The target is adenosylcobinamide kinase from Bacillota.

Target sequence: MDLIIGGAYQGKLDYARERFHLEAEDLAFYENGYDTTRRCLCYLEQAVYDAVAAGRPFELPPLRADAVVICTDVSCGVVPMERVQRLWREEVGRTVCALARRADSVTRVFCGLSLRLK

Starting minibinder sequence: SRALNLIGNKPEPTIKQVEGVFNQVKGDAENLILFHEIVTNKAAASKSKKYIDELGKILRRAFEIVFEAYGFSEKEQKKTRKFLEKFLSDAKNS

The predicted pose of the binder on its target:
Amino acid sequence: MDLIIGGAYQGKLDYARERFHLEAEDLAFYENGYDTTRRCLCYLEQAVYDAVAAGRPFELPPLRADAVVICTDVSCGVVPMERVQRLWREEVGRTVCALARRADSVTRVFCGLSLRLK
Amino acid sequence: SRALNLIGNKPEPTIKQVEGVFNQVKGDAENLILFHEIVTNKAAASKSKKYIDELGKILRRAFEIVFEAYGFSEKEQKKTRKFLEKFLSDAKNS
Repeated sequence: MDLIIGGAYQGKLDYARERFHLEAEDLAFYENGYDTTRRCLCYLEQAVYDAVAAGRPFELPPLRADAVVICTDVSCGVVPMERVQRLWREEVGRTVCALARRADSVTRVFCGLSLRLK
Repeated sequence: SRALNLIGNKPEPTIKQVEGVFNQVKGDAENLILFHEIVTNKAAASKSKKYIDELGKILRRAFEIVFEAYGFSEKEQKKTRKFLEKFLSDAKNS
């Protein structure tokens, strides 16, 4: 599994599509769940938000062995005043850490460029 | 860093506040990347073309330091500048 992280608007999806040769049918976007038969799970932080906002525990969906996971780094150093936003940022942070430990690669995308972290 | 918190929690920090944080973090390339990401989010959320333009000036200055710190090639730098200009154009027209 390959993990792609970075801030919003940094070009993570375009990078993933180019690097892993992904077509539109390879992409799964969060819409009340993922189509986990697709290789690339896009913007995992949205699935985390949905779980947190609903008061449900977030559960990582089943991943293919060749999965590409795209997750926005939503931690910005200060705990937000709103409870849902705080819990969301904490849960995304834990999820990214868990994914990074099992990933074959971790790449941060920054303004269209890639920085290999693992 | 505590400096990044001064703008991270504000929906629309003033240009002076953003520049103040830039000056505090510009000596640390990792914090400067985080700074750039935070400021990009503020630009994307704004309806003010003038505010977006002012943030764009700061983002360009931040890039030049990041390029030097990581040793990006001229080709990589050109790609990044093109990416930023397209983002700023899209943000102003949204």

Nothing here was measured in an assay; all structures and effects on binding are a model's predictions.

The first round makes the substitution E37N in helix 3 of the binder. Glu37 lies against the target's Gly7 and Gln10, hydrogen bonds to the Gly7 backbone and forms a salt bridge with Arg108, while sitting near the like-charged Asp73. The change is expected to help, and the variant becomes the current lead. Asn37 only grazes target Gly7, Gln10 and Phe110, which suggests that removing a negative charge beside Asp73 is worth more than the polar bonds given up.

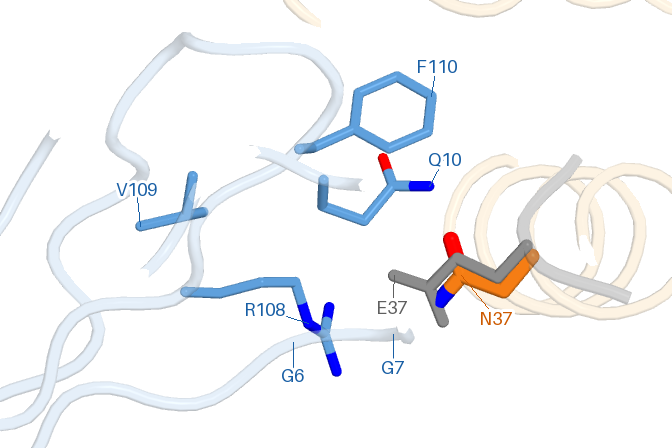
E37N is shown with the old side chain in gray, the new one in orange, and target residues including Gly7, Gln10, Arg108 and Phe110 in blue. The close-ups each come from a single predicted structure, whose polar contacts are dashed; the text counts only contacts that most of the models share.

Round 2 tries E76M in helix 5, where the binder's Glu76 rests on target Leu113. The variant is expected to be a much weaker binder and is set aside. It cannot be placed on the target with confidence, so there are no contacts to explain the loss.

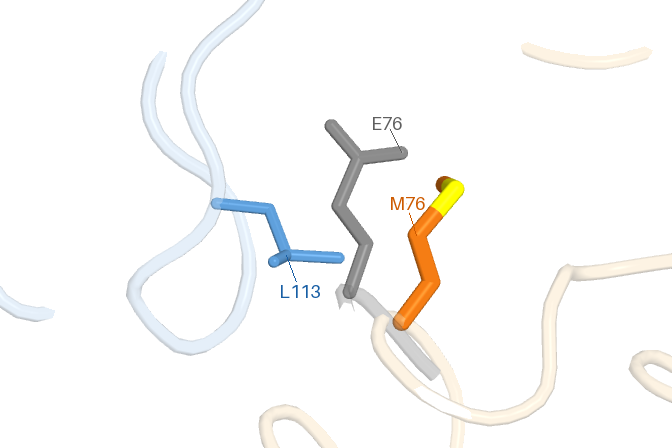
E76M is shown beside target Leu113.

Round 3 introduces F63A in helix 4, removing a ring that lies against the target's Phe110 and Cys111. A stronger binder is expected, and F63A joins the current lead. Ala63 makes no stable contact with the target, but binder Asn37 now settles against target Gly7. The bulky ring may have kept neighbouring parts of the binder from seating well.

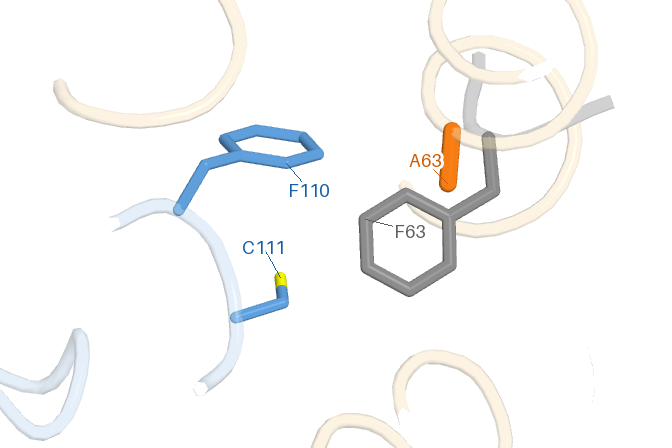
F63A is shown with target Phe110 and Cys111.

In round 4, N5F replaces a helix 1 asparagine that hydrogen bonds to the target backbone at Val78 and Val79. Binding is expected to stay about the same, and the current lead is kept. Phe5 leans on target Gly77 and Val79, so nonpolar contact may make up for the lost hydrogen bonds.

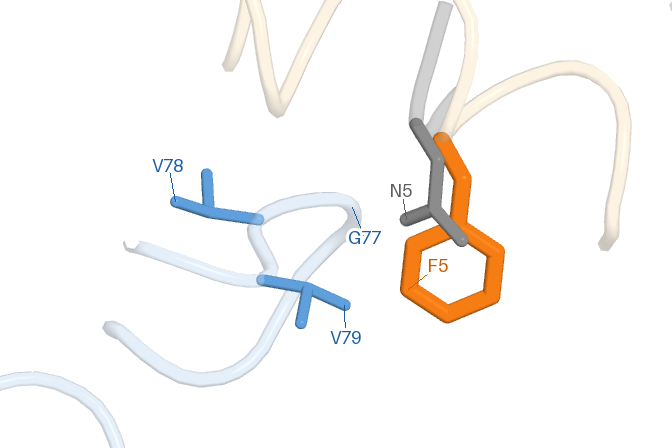
N5F is shown with target Gly77, Val78 and Val79.

Round 5 makes G8L, also in helix 1, where Gly8 only brushes target Val78. Little change is expected, and the substitution is not retained. Leu8 reaches target Cys76, as does binder Asn37, and binder Asn41 hydrogen bonds to the Cys76 backbone. Meanwhile Asn37 leaves target Gly7, and binder Asn9 loses its hydrogen bond to target Val79. The gains and losses plausibly cancel.

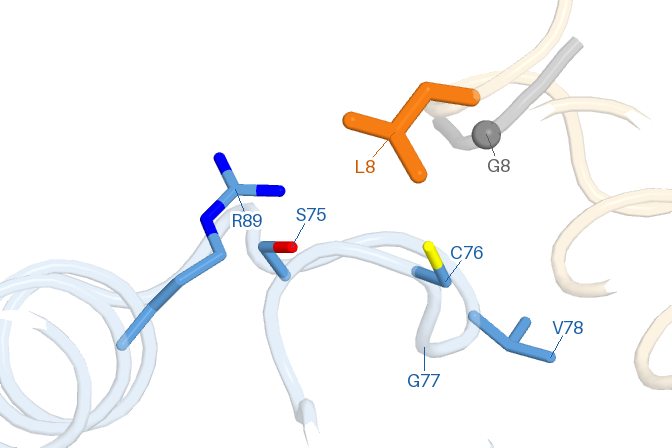
G8L is shown near target residues including Cys76, Gly77 and Val78.

Round 6 pairs K79R with T80G in helix 5, where Lys79 touches target Leu113 and Thr80 touches target Cys111. Together they are expected to help, and both enter the current lead. Arg79 stays on Leu113, while Gly80 scarcely reaches Cys111 and Leu113. In the binder's helix 4, Ala63 now meets target Phe110, and Phe67 meets Phe110 and Cys111. Removing the threonine side chain may let this hydrophobic patch of the target nestle closer, although neither substitution can be credited alone.

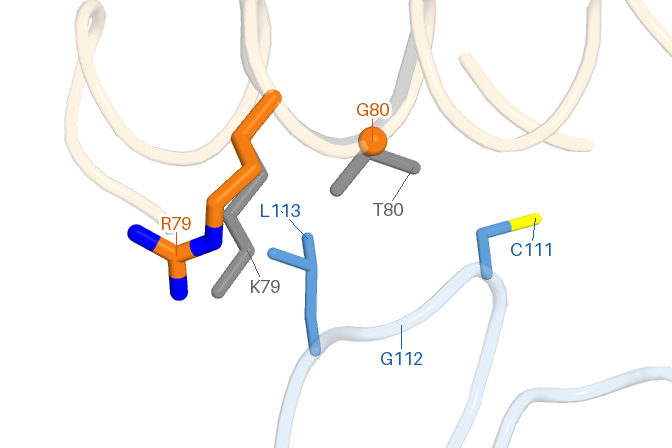
K79R and T80G are shown with target Cys111, Gly112 and Leu113.

Round 7 tests S1T at the binder's N-terminus, where Ser1 has a glancing contact with target Gly77. The expected effect is neutral, so the current lead stands. Thr1 is just as peripheral, and its extra methyl group apparently finds nothing to do.

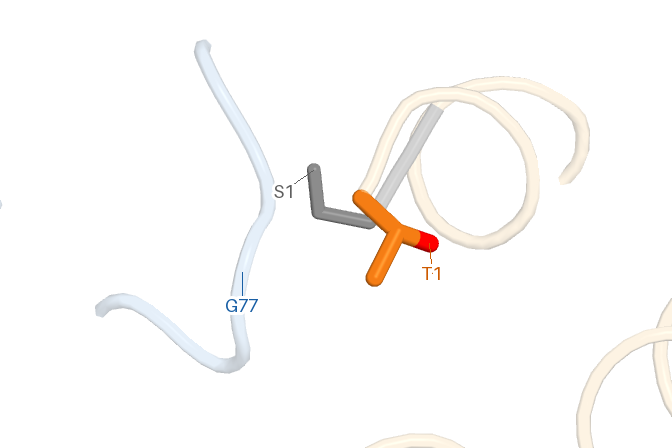
S1T is shown beside target Gly77.

Round 8 combines N37D and I38A in helix 3. Asn37 sits against target Gly7, and Ile38 against target Cys76 and Val78. The pair is expected to hurt badly and is dropped. Neither new residue holds a contact with the target. Binder Asn5 and Asn9 also lose their hydrogen bonds to target Val79, and binder Glu30 loses its salt bridge to target Arg108. Restoring a negative charge near target Asp73 would fit the first round's lesson, but the loss of isoleucine's hydrophobic bulk could matter as much.

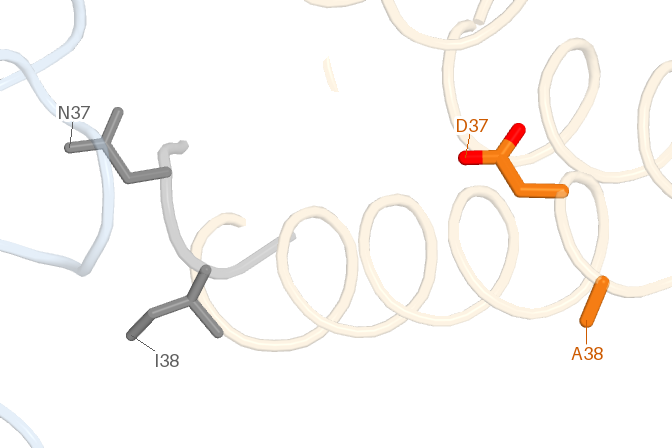
N37D and I38A are shown with the old binder laid onto the new pose and no target residue close enough to draw.

In round 9, F83H alters a helix 5 ring that spans the target's Tyr9, Gln10, Gly11, Cys111 and Gly112. A binder of similar strength is expected, and Phe83 stays. His83 keeps the contacts with Gln10, Cys111 and Gly112 and hydrogen bonds to the Tyr9 backbone, seemingly a fair exchange for some nonpolar surface.

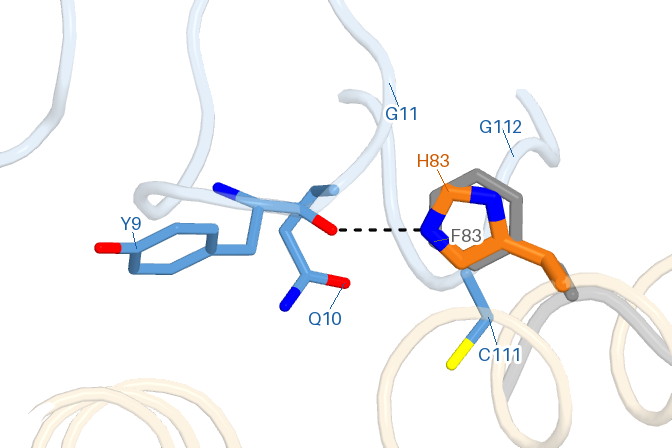
F83H is shown among target Tyr9, Gln10, Gly11, Cys111 and Gly112.

Round 10 makes E30A in helix 3, at the glutamate that pairs with target Arg108. It is expected to make little difference and is not adopted. Ala30 has no lasting contact with the target, so the salt bridge appears dispensable, as is common when water competes for both charges.

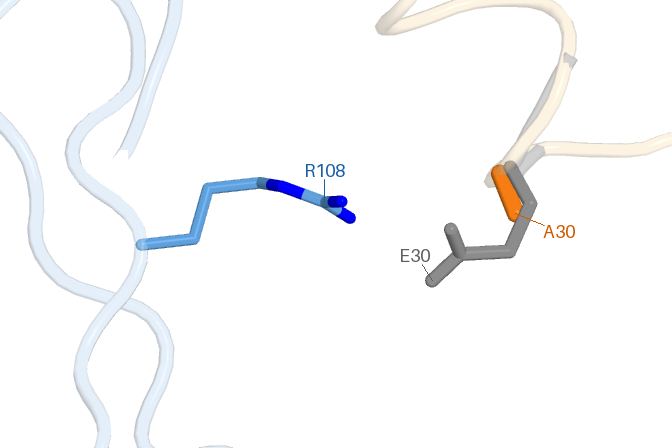
E30A is shown with target Arg108.

Round 11 tries G80K, at the binder glycine that lightly touches target Cys111 and Leu113. The result is expected to be a weaker binder, and the current lead remains. Lys80 contacts target Gly112 and Leu113 and hydrogen bonds to the Gly112 backbone. Binder Asn37 gains target Cys76, while binder Ala63 parts from target Phe110. Placing a long, charged side chain beside a hydrophobic patch may cost more than the added contacts return.

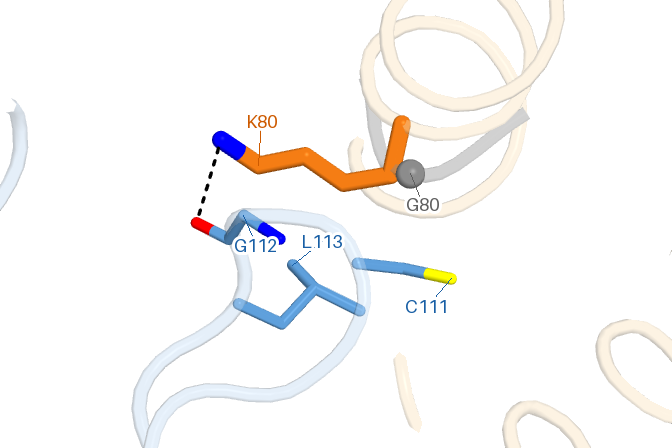
G80K is shown with target Cys111, Gly112 and Leu113.

Round 12 brings H36Y and N41Q into helix 3, where His36 lies on target Phe110 and Asn41 skims target Ala8 and Tyr9. No real change is expected, and neither is kept. Tyr36 extends across target Gln10, Phe110 and Cys111, while Gln41 remains marginal. Binder Thr40 trades its contact with target Tyr9 for a hydrogen bond to Gln10, binder Arg79 gains a salt bridge to target Glu18, and binder Ala63 loses Phe110. The interface seems to rearrange without net benefit.

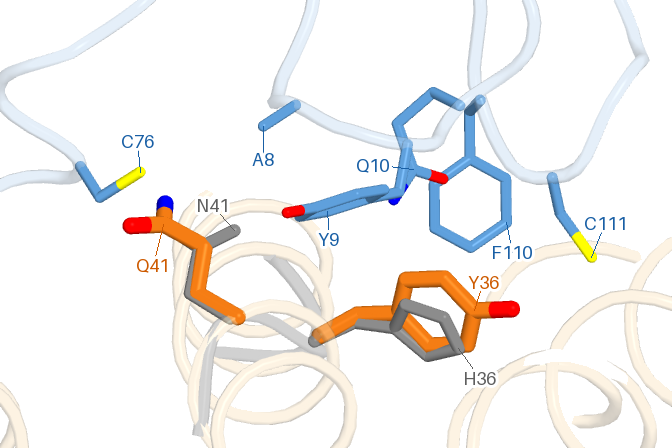
H36Y and N41Q are shown with target residues including Tyr9, Gln10, Cys76 and Phe110.

Round 13 joins N5E to K57A. Binder Asn5 hydrogen bonds to the backbone of target Val79, whereas Lys57 in helix 4 has no consistent target contact. The pair is expected to be neutral and is left out. Glu5 still rests on Val79, Ala57 stays clear of the target, and binder Ile38 loses touch with target Val78. As with N5F, the hydrogen bond from position 5 looks replaceable.

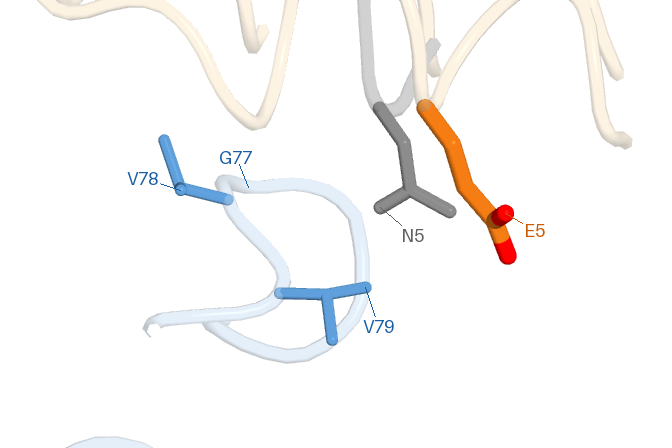
N5E is shown with target Gly77, Val78 and Val79.

Round 14 tests I38L and F87S. Binder Ile38 covers target Cys76 and Val78, and Phe87 in helix 5 lies against target Tyr9. Comparable binding is expected, leaving the current lead in place. Leu38 preserves both contacts, Ser87 hardly reaches Tyr9, and binder Leu4 picks up target Gly77. Leucine probably does the same hydrophobic job as isoleucine, while the ring at 87 either matters little or is compensated for.

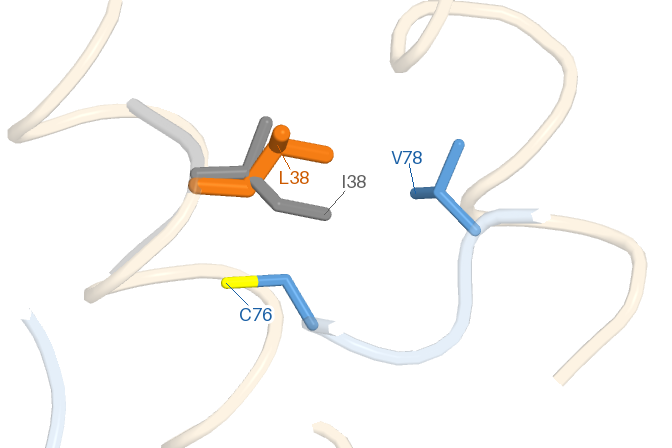
I38L is shown with target Cys76 and Val78.

In round 15, N9L accompanies G80M. Asn9 in helix 1 hydrogen bonds to the backbone of target Val79, and Gly80 sits at the edge of target Cys111 and Leu113. The combination is expected neither to help nor to hurt, and is not carried forward. Leu9 lies on target Val78 and Pro80, while binder Ser1 gains a backbone hydrogen bond to target Gly77 and binder Asn37 meets target Cys76. Met80 reaches target Phe110, Cys111 and Leu113, as binder Ala63 and Phe67 give up the contacts gained in round 6. A flexible, nonpolar methionine may stand in for that packing, though N9L could be masking a cost.

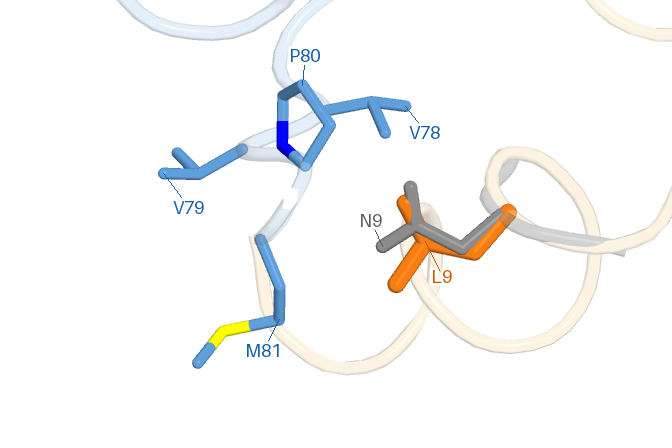
N9L is shown with target Val78, Val79, Pro80 and Met81.

Round 16 makes A44E and F83A. Ala44 in helix 3 touches target Tyr9, and Phe83 bridges the target loops bearing Tyr9 and Cys111. Binding is expected to be largely unaffected, and the current lead is unchanged. Glu44 stays on Tyr9, while Ala83 retains only Cys111. The contacts do not explain why losing so much of the ring's footprint is tolerated.

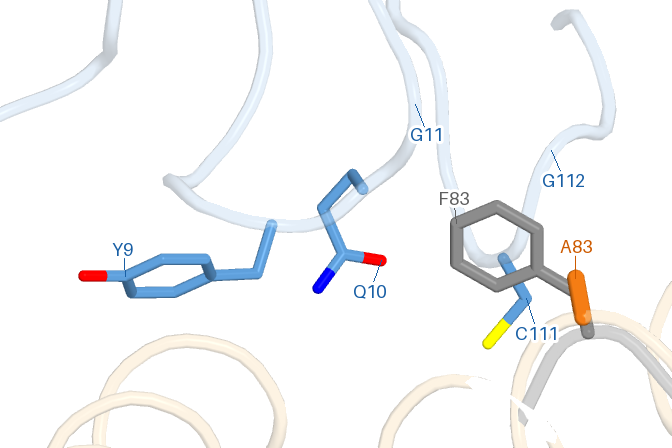
F83A is shown among target Tyr9, Gln10, Gly11, Cys111 and Gly112.

Round 17 introduces G80W, again at the binder glycine that grazes target Cys111 and Leu113. A far weaker binder is expected, so glycine is retained. Trp80 contacts only Leu113. Although binder Arg79 gains a salt bridge to target Glu18, binder Ala63 loses target Phe110 and binder Phe67 loses target Cys111. The rigid indole probably wedges the surfaces apart without replacing the lost packing as methionine can.

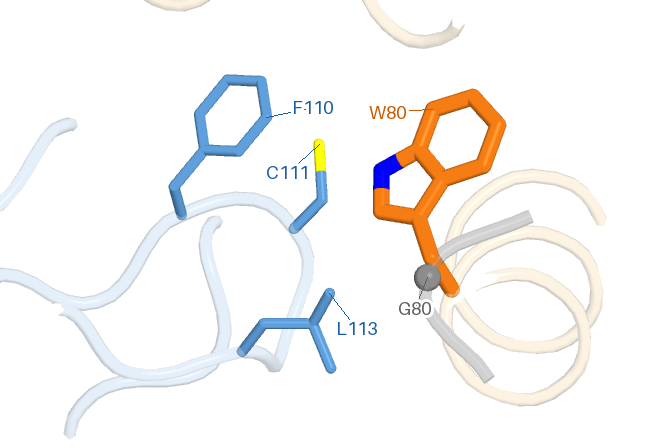
G80W is shown with target Phe110, Cys111 and Leu113.

Round 18 combines N9D and T40D. Binder Asn9 hydrogen bonds to the backbone of target Val79, and Thr40 in helix 3 rests on target Tyr9. This is expected to hurt severely, and the pair is discarded. The binder adopts a different pose in which neither aspartate keeps a target contact. The cost of stripping water from short, charged side chains may be responsible, but their separate effects are unknown.

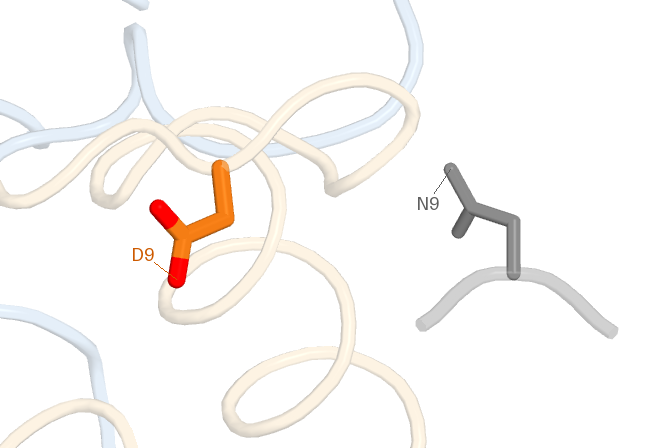
N9D is shown with the old binder laid onto the new pose and no target residue near enough to draw.

The best design of the series is the current lead from round 6, which carries E37N, F63A, K79R and T80G. It is expected to be a much stronger binder than the starting design, and its interface is predicted with confidence.

Final sequence: SRALNLIGNKPEPTIKQVEGVFNQVKGDAENLILFHNIVTNKAAASKSKKYIDELGKILRRAAEIVFEAYGFSEKEQKRGRKFLEKFLSDAKNS

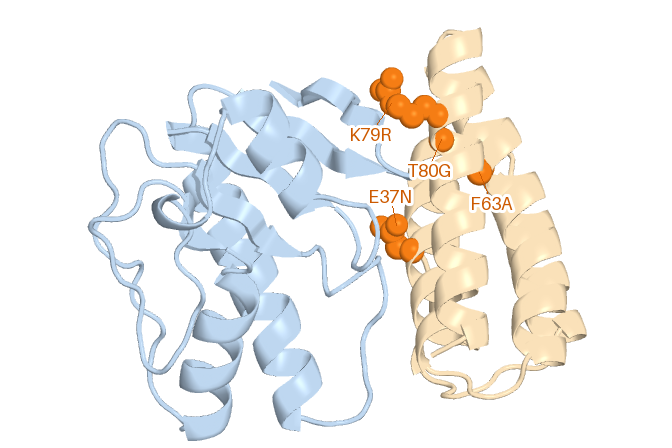
The whole final complex is shown with the target in pale blue, the binder in pale orange and the side chains that differ from the start as orange spheres.

The predictions favor a closely fitted, largely nonpolar surface over the target's Phe110, Cys111, Leu113 and Leu115. Binder Ile33, His36, Ala63, Val66 and Phe67 surround Phe110, while Tyr70, Phe72, Glu76 and Arg79 cover the two leucines. Leaving room seems important here: alanine is preferred to phenylalanine at 63, and glycine at 80 does well alongside Arg79. Methionine at 80 is tolerated in the company of N9L, but lysine and especially tryptophan are disfavored there, as is methionine in place of Glu76.

Against the target loops around Tyr9 and Val78, the predictions favor a neutral asparagine at binder position 37 and, on the evidence of paired substitutions, a sizeable aliphatic residue at 38 and uncharged residues at 9 and 40. They argue against glutamate at 37 and against the aspartate-bearing pairs N37D with I38A and N9D with T40D. The binder's Asn5 hydrogen bond, Glu30 salt bridge and rings at 83 and 87 all belong to the modelled interface, yet each can be replaced with little expected change in the variants tried. Overall, the predictions appear to reward relief from crowding and misplaced charge more than additional contacts.